# Nanobody design against a DUF2190 family protein

The target was a DUF2190 family protein from Alphaproteobacteria: MRNYIQKGDTLTFTSADPVTSGQGVVMNALFGIAATSAAANQPFEASVVGVFELPKVAGAIAPGAKVYWKADTANVTTTATGNKLIGAATEAAADTATTVRVRLNGSV

The starting nanobody, numbered sequentially along its chain, was: QVQLQESGGGLVQAGGSLRLSCAVSGIAVDKANMYWYRQAPGKQRELVAIIWSEGGTNYADSAKGRFTISRDNTKNTVYLQMDNLKPEDTAVYYCNAWRGLRQYWGQGTQVTVSS

All structures and changes in binding described here were computational predictions, and none was checked by experiment.

1. The first variant, R99K in the nanobody's CDR3, was predicted to destabilize the complex relative to the starting design. Lysine kept the positive charge but gave up arginine's broad guanidinium group. Neither design could be placed reliably on the target, so no contact explained the difference, and the starting design was retained.

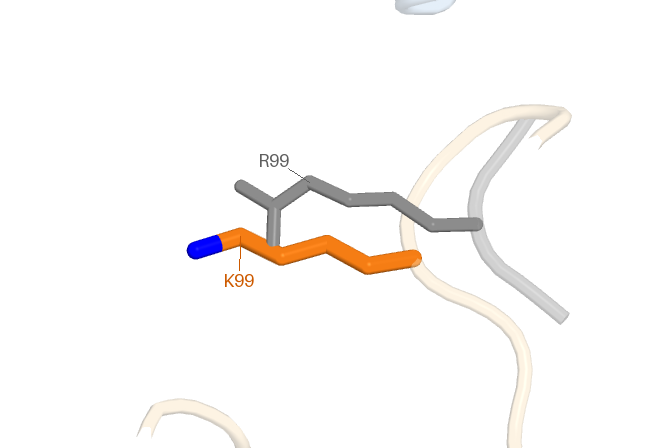
The R99K site, with no target residue near enough to draw; close-ups show the old side chain in gray, the new one in orange and target residues in blue. Throughout, dashed lines are the polar contacts of just the one model drawn; some don't hold up in repeat predictions, and the text doesn't count them.

2. N33L in CDR1 was also predicted to destabilize the complex. It exchanged a hydrogen-bonding amide for a hydrophobic side chain of similar size. The binding mode remained uncertain, leaving the cause unclear, and N33 was kept.

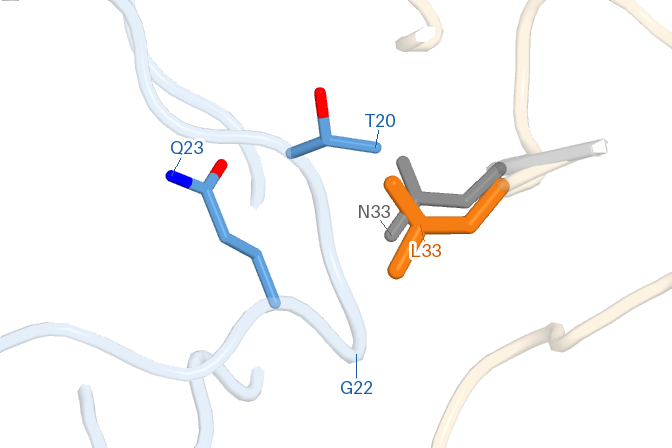
N33L beside target T20, G22 and Q23, with the old binder laid onto the new pose.

3. L101I in CDR3 was predicted to stabilize the complex and became the best design so far. The nanobody now had a well-defined placement, in which I101 rested against target G22, I33 and F52 and formed a main-chain hydrogen bond with the backbone of target G22. Isoleucine is about as hydrophobic as leucine but branches closer to the backbone, which may have favored an extended conformation suited to that bond.

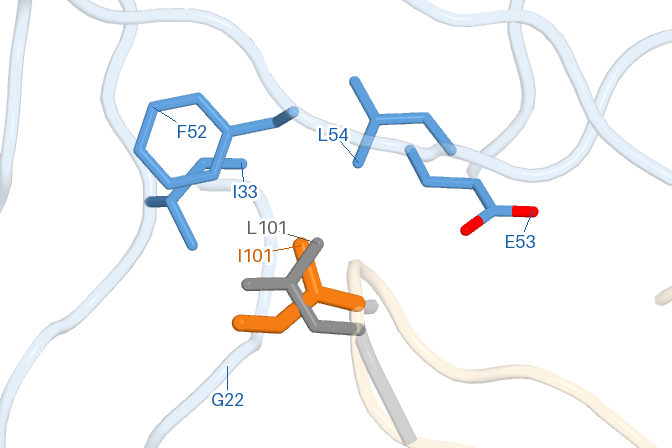
L101I with target G22, I33, F52, E53 and L54.

4. Together, W52A in CDR2 and W98Y in CDR3 were predicted to destabilize the complex greatly. In the best design so far, nanobody W52 lay against target K56, V57 and A58, while W98 covered target E53, P55 and T99. With both side chains reduced, no dependable binding mode emerged. Lost packing surface was a plausible cause, but the two effects could not be separated, and both mutations were dropped.

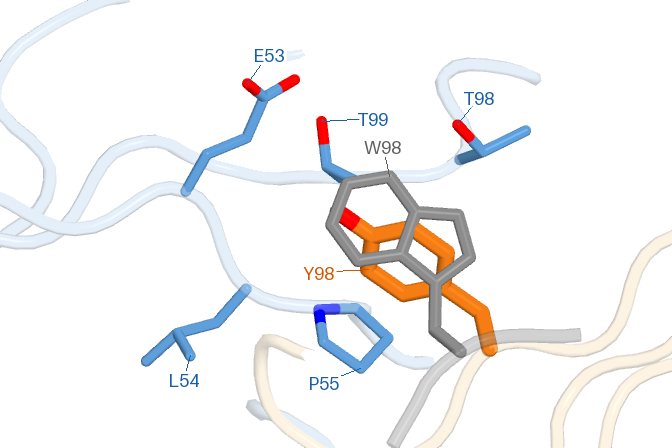
W98Y with target E53, L54, P55, T98 and T99, the variant laid onto the earlier design's pose.

5. W52F alone was likewise predicted to destabilize the complex severely. Phenylalanine kept an aromatic ring at the position that had met target K56, V57 and A58, yet the nanobody's placement became uncertain. The smaller ring apparently could not stand in for the indole, and the L101I variant remained the best design so far.

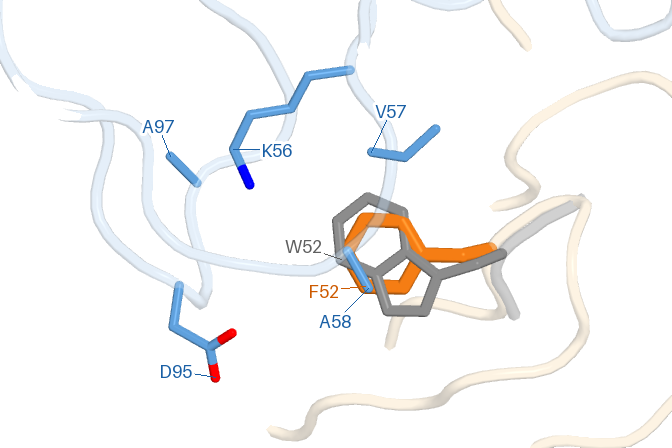
W52F with target K56, V57, A58, D95 and A97.

6. The CDR2 pair W52D and N58S was predicted to stabilize the complex greatly, and both were carried forward. D52 still touched target V57 and A58, no longer reached target K56, and added a hydrogen bond to the backbone of target A58. Where N58 had leaned on target T96, S58 sat against target D95 and hydrogen-bonded to its side chain and to the backbone of target G59 and D95.

The nanobody also shifted. Its K31 gained a salt bridge with target D72, framework L47 met target T96, and I50 met target A58. In exchange, Y35 and I101 lost their hydrogen bonds to the backbone of target T98 and G22, respectively, and W98 left target E53. Short polar side chains seemed to suit the exposed backbone of these target loops, although neither mutation could be credited alone.

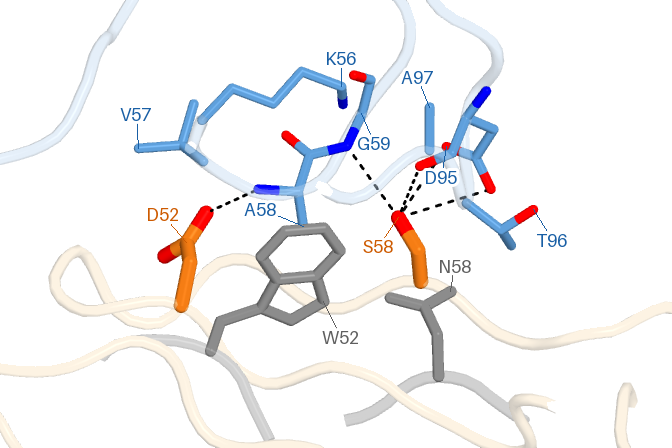
W52D and N58S with target K56, V57, A58, G59, D95, T96 and A97.

7. Y59T in CDR2 was predicted to leave the stability of the complex essentially unchanged. Tyrosine and threonine both only grazed target D95 and T96, suggesting that the ring contributed little at this edge of the interface. The mutation was not adopted.

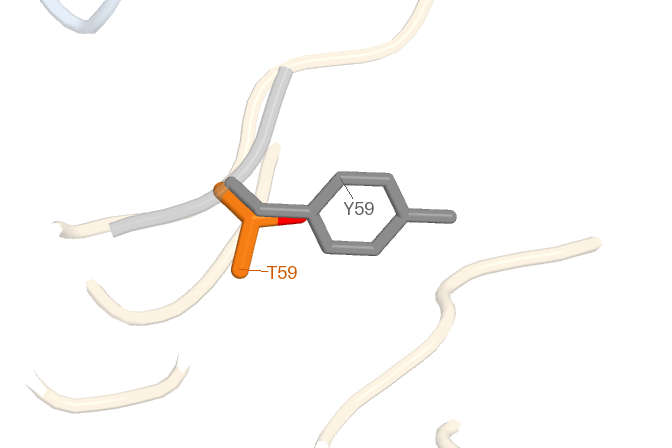
The Y59T site, with no target residue near enough to draw.

8. At the same position, Y59W was predicted to destabilize the complex sharply. The variant had no reliable placement, a result that the marginal contact of Y59 with target D95 and T96 did not explain. Since the smaller threonine was tolerated, the indole's bulk may have disturbed its surroundings. Y59 stayed.

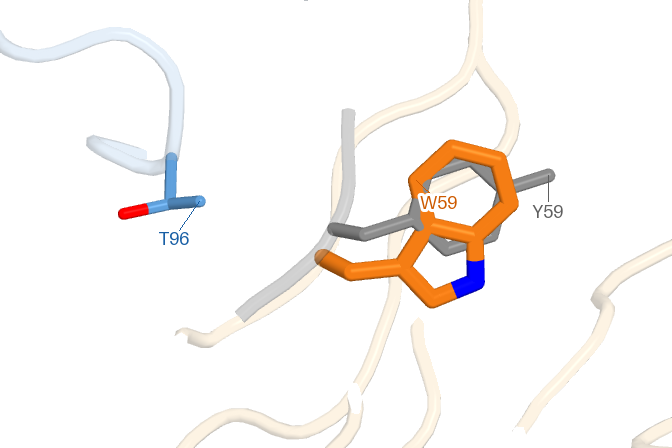
Y59W with target T96.

9. D52F in CDR2 was predicted to destabilize the complex greatly and was discarded. Aspartate had fitted against target V57 and A58 while hydrogen-bonding to the latter's backbone. A phenyl ring cannot make that bond, which may be why no convincing binding mode remained.

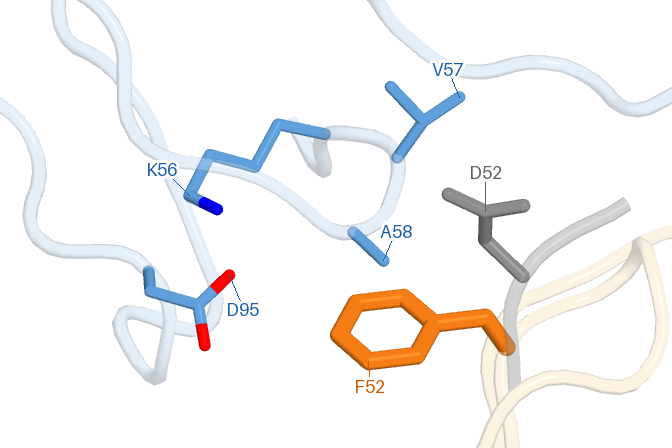
D52F with target K56, V57, A58 and D95.

10. A large destabilization was also predicted for E54S in CDR2. E54 had contacted target V57 and K70 and hydrogen-bonded to target T77, whereas the serine variant could not be positioned with confidence. Serine was probably too short to span these partners, and it removed a negative charge near the target lysine. E54 was kept.

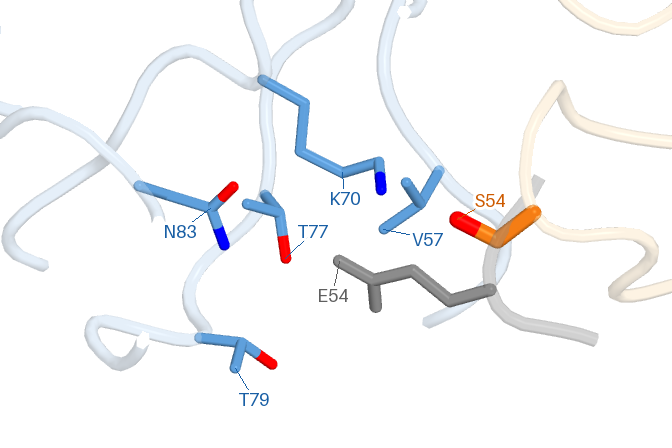
E54S with target V57, K70, T77, T79 and N83.

11. D52M was predicted to destabilize the complex severely and was set aside. Flexible, nonpolar methionine might seem a match for target V57 and A58, but the binding mode again became uncertain. As with phenylalanine, hydrophobic surface appeared unable to replace aspartate's compact shape and hydrogen bond.

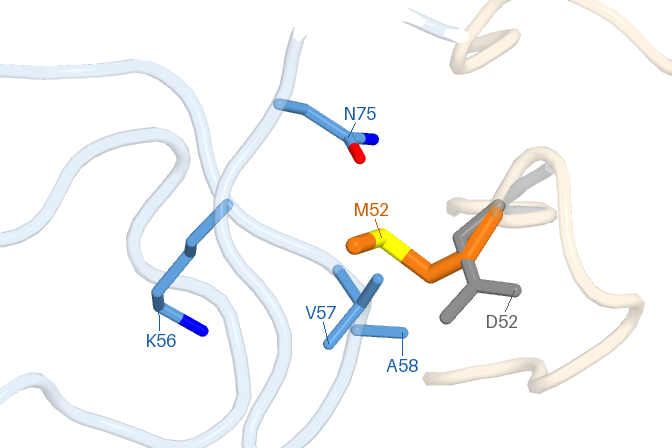
D52M with target K56, V57, A58 and N75, the variant laid onto the earlier design's pose.

12. G56K in CDR2 was predicted to destabilize the complex. Glycine had only brushed target A58, while lysine packed against it and hydrogen-bonded to its backbone, so the contacts did not account for the outcome. The nanobody loop may have needed glycine's conformational freedom, or the added charge may have been unfavorable. G56 was retained.

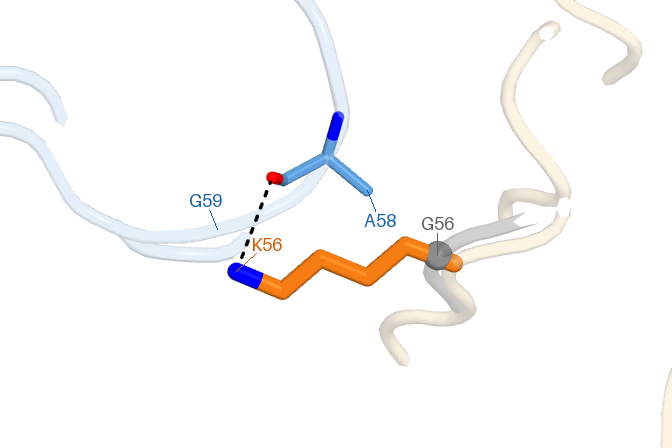
G56K with target A58 and G59.

13. W98R in CDR3 was predicted to stabilize the complex, giving a new best design so far. Tryptophan had touched target P55, T98 and T99, of which arginine kept only P55, and nanobody E54 lost its contact with target K70. The reduced packing offered no explanation for the gain. Possibly a flexible, charged side chain was easier to accommodate beside this partly polar patch than a rigid indole.

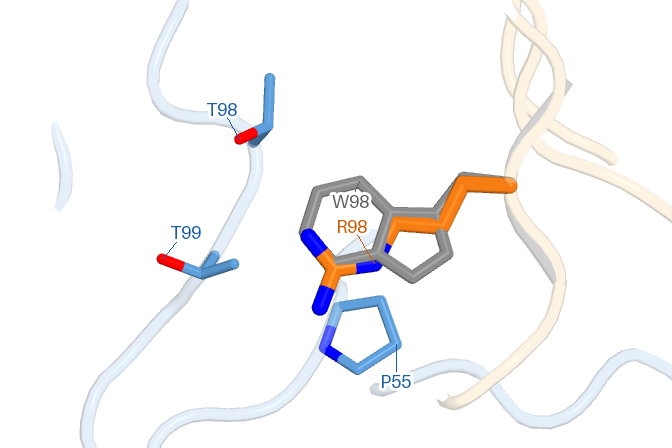
W98R with target P55, T98 and T99.

14. S53G in CDR2 was predicted to stabilize the complex further and was carried forward. Serine had contacted target T73 and hydrogen-bonded to target N75, whereas glycine merely skimmed target T73. Next door, nanobody E54 regained target K70 and moved off target V57. Glycine may have let the loop relax and set the glutamate closer to the lysine, outweighing the lost bond.

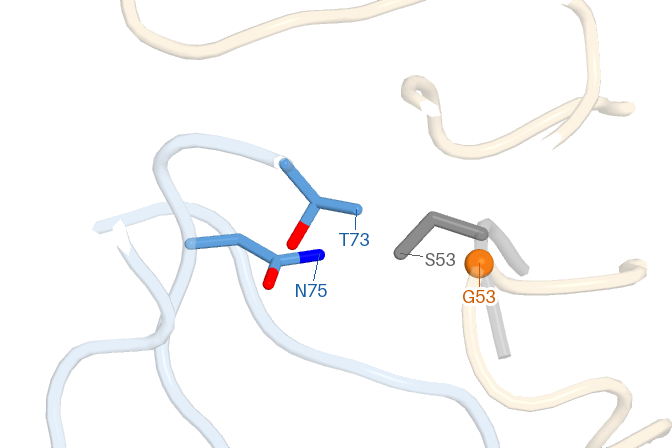
S53G with target T73 and N75.

15. Combining K31E in CDR1 with D52V in CDR2 was predicted to destabilize the complex greatly. K31 had formed a salt bridge with target D72, but E31 carried the same charge as that aspartate and scarcely reached it or target T73. V52 kept the packing on target V57 and A58 without the hydrogen bond.

Elsewhere, nanobody I50 left target A58, and S58 lost its bond to the backbone of target G59. E54 traded its hydrogen bond with target T77 for one with target T73, and settled against that residue and target V57. Both the charge reversal and the loss of D52 plausibly contributed, in unknown proportions, and neither mutation was kept.

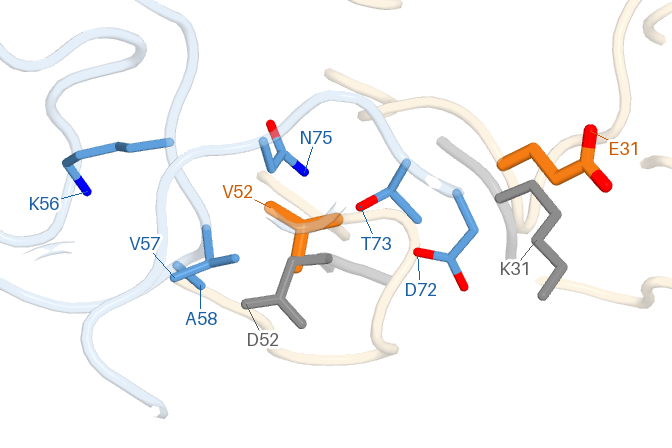
D52V and K31E with target K56, V57, A58, D72, T73 and N75.

16. D52F, now in a design carrying R98 and G53, was again predicted to destabilize the complex greatly. This time the model was clear enough to interpret: F52 lay against target K56, V57 and A58, as tryptophan once had, but made no bond to the backbone. Nanobody E54 gained contact with target V57 and a hydrogen bond to target N75, and R99 met target A74.

Three losses matched those of the previous variant: I50 against target A58, the E54 bond to target T77, and the S58 bond to target G59. This repetition suggested that D52 helped hold much of CDR2 in position, and it was retained.

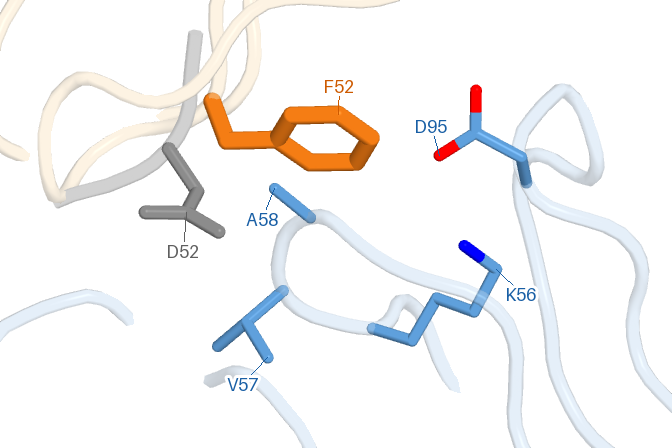
D52F with target K56, V57, A58 and D95.

17. Y35Q in CDR1 was predicted to destabilize the complex and was not adopted. Tyrosine had rested on target T98, which glutamine hardly reached. In CDR3, R98 also lost contact with target P55, and I101 with target G22. The ring may therefore have supported the seating of CDR3 as well as supplying its own contact.

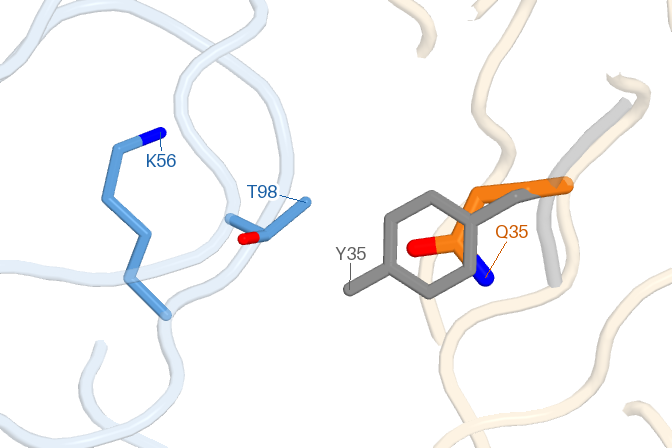
Y35Q with target K56 and T98.

The best design overall was variant 14, which carried W52D, S53G, N58S, W98R and L101I and was predicted to form a far more stable complex than the starting nanobody: QVQLQESGGGLVQAGGSLRLSCAVSGIAVDKANMYWYRQAPGKQRELVAIIDGEGGTSYADSAKGRFTISRDNTKNTVYLQMDNLKPEDTAVYYCNARRGIRQYWGQGTQVTVSS

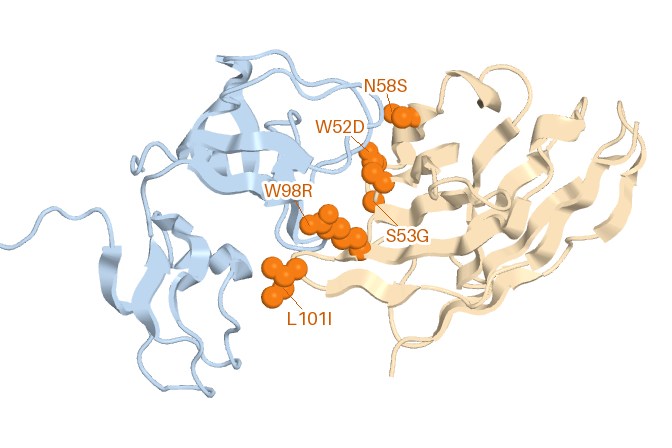
The final complex, with the target in pale blue, the nanobody in pale orange and the side chains that differ from the start as orange spheres.

Against this target, the predictions favored a CDR2 with short polar side chains that could bond to exposed loop backbone. Nanobody D52 did this at target A58, and S58 at target G59 and D95. Position 54 suited the longer, acidic glutamate, which in the confidently modelled final complex lay against target K70 and hydrogen-bonded to target T77 and T79. Glycine was preferred at nanobody positions 53 and 56, even over residues that made more contact.

In CDR1, the favored design placed positively charged K31 opposite target D72 and aromatic Y35 on target T98, while the amide of N33 bonded to target N75 and the backbone of target K56. In CDR3, R98 lay on target P55, R99 and G100 bonded to the backbone of target D72 and A74, respectively, and branched I101 sat against target T20, G22 and Q23. Nanobody L47 and I50, which were never varied, added aliphatic packing on target T96, with I50 also reaching target A58.

The predictions weighed most heavily against replacing nanobody D52 with a hydrophobic residue, shortening E54 to serine or putting tryptophan at position 59. They also disfavored N33L, Y35Q, G56K and R99K, while reversing the charge of K31 was suspect but never tested alone. Overall, they favored well-placed hydrogen bonds and a compact CDR2 over added bulk.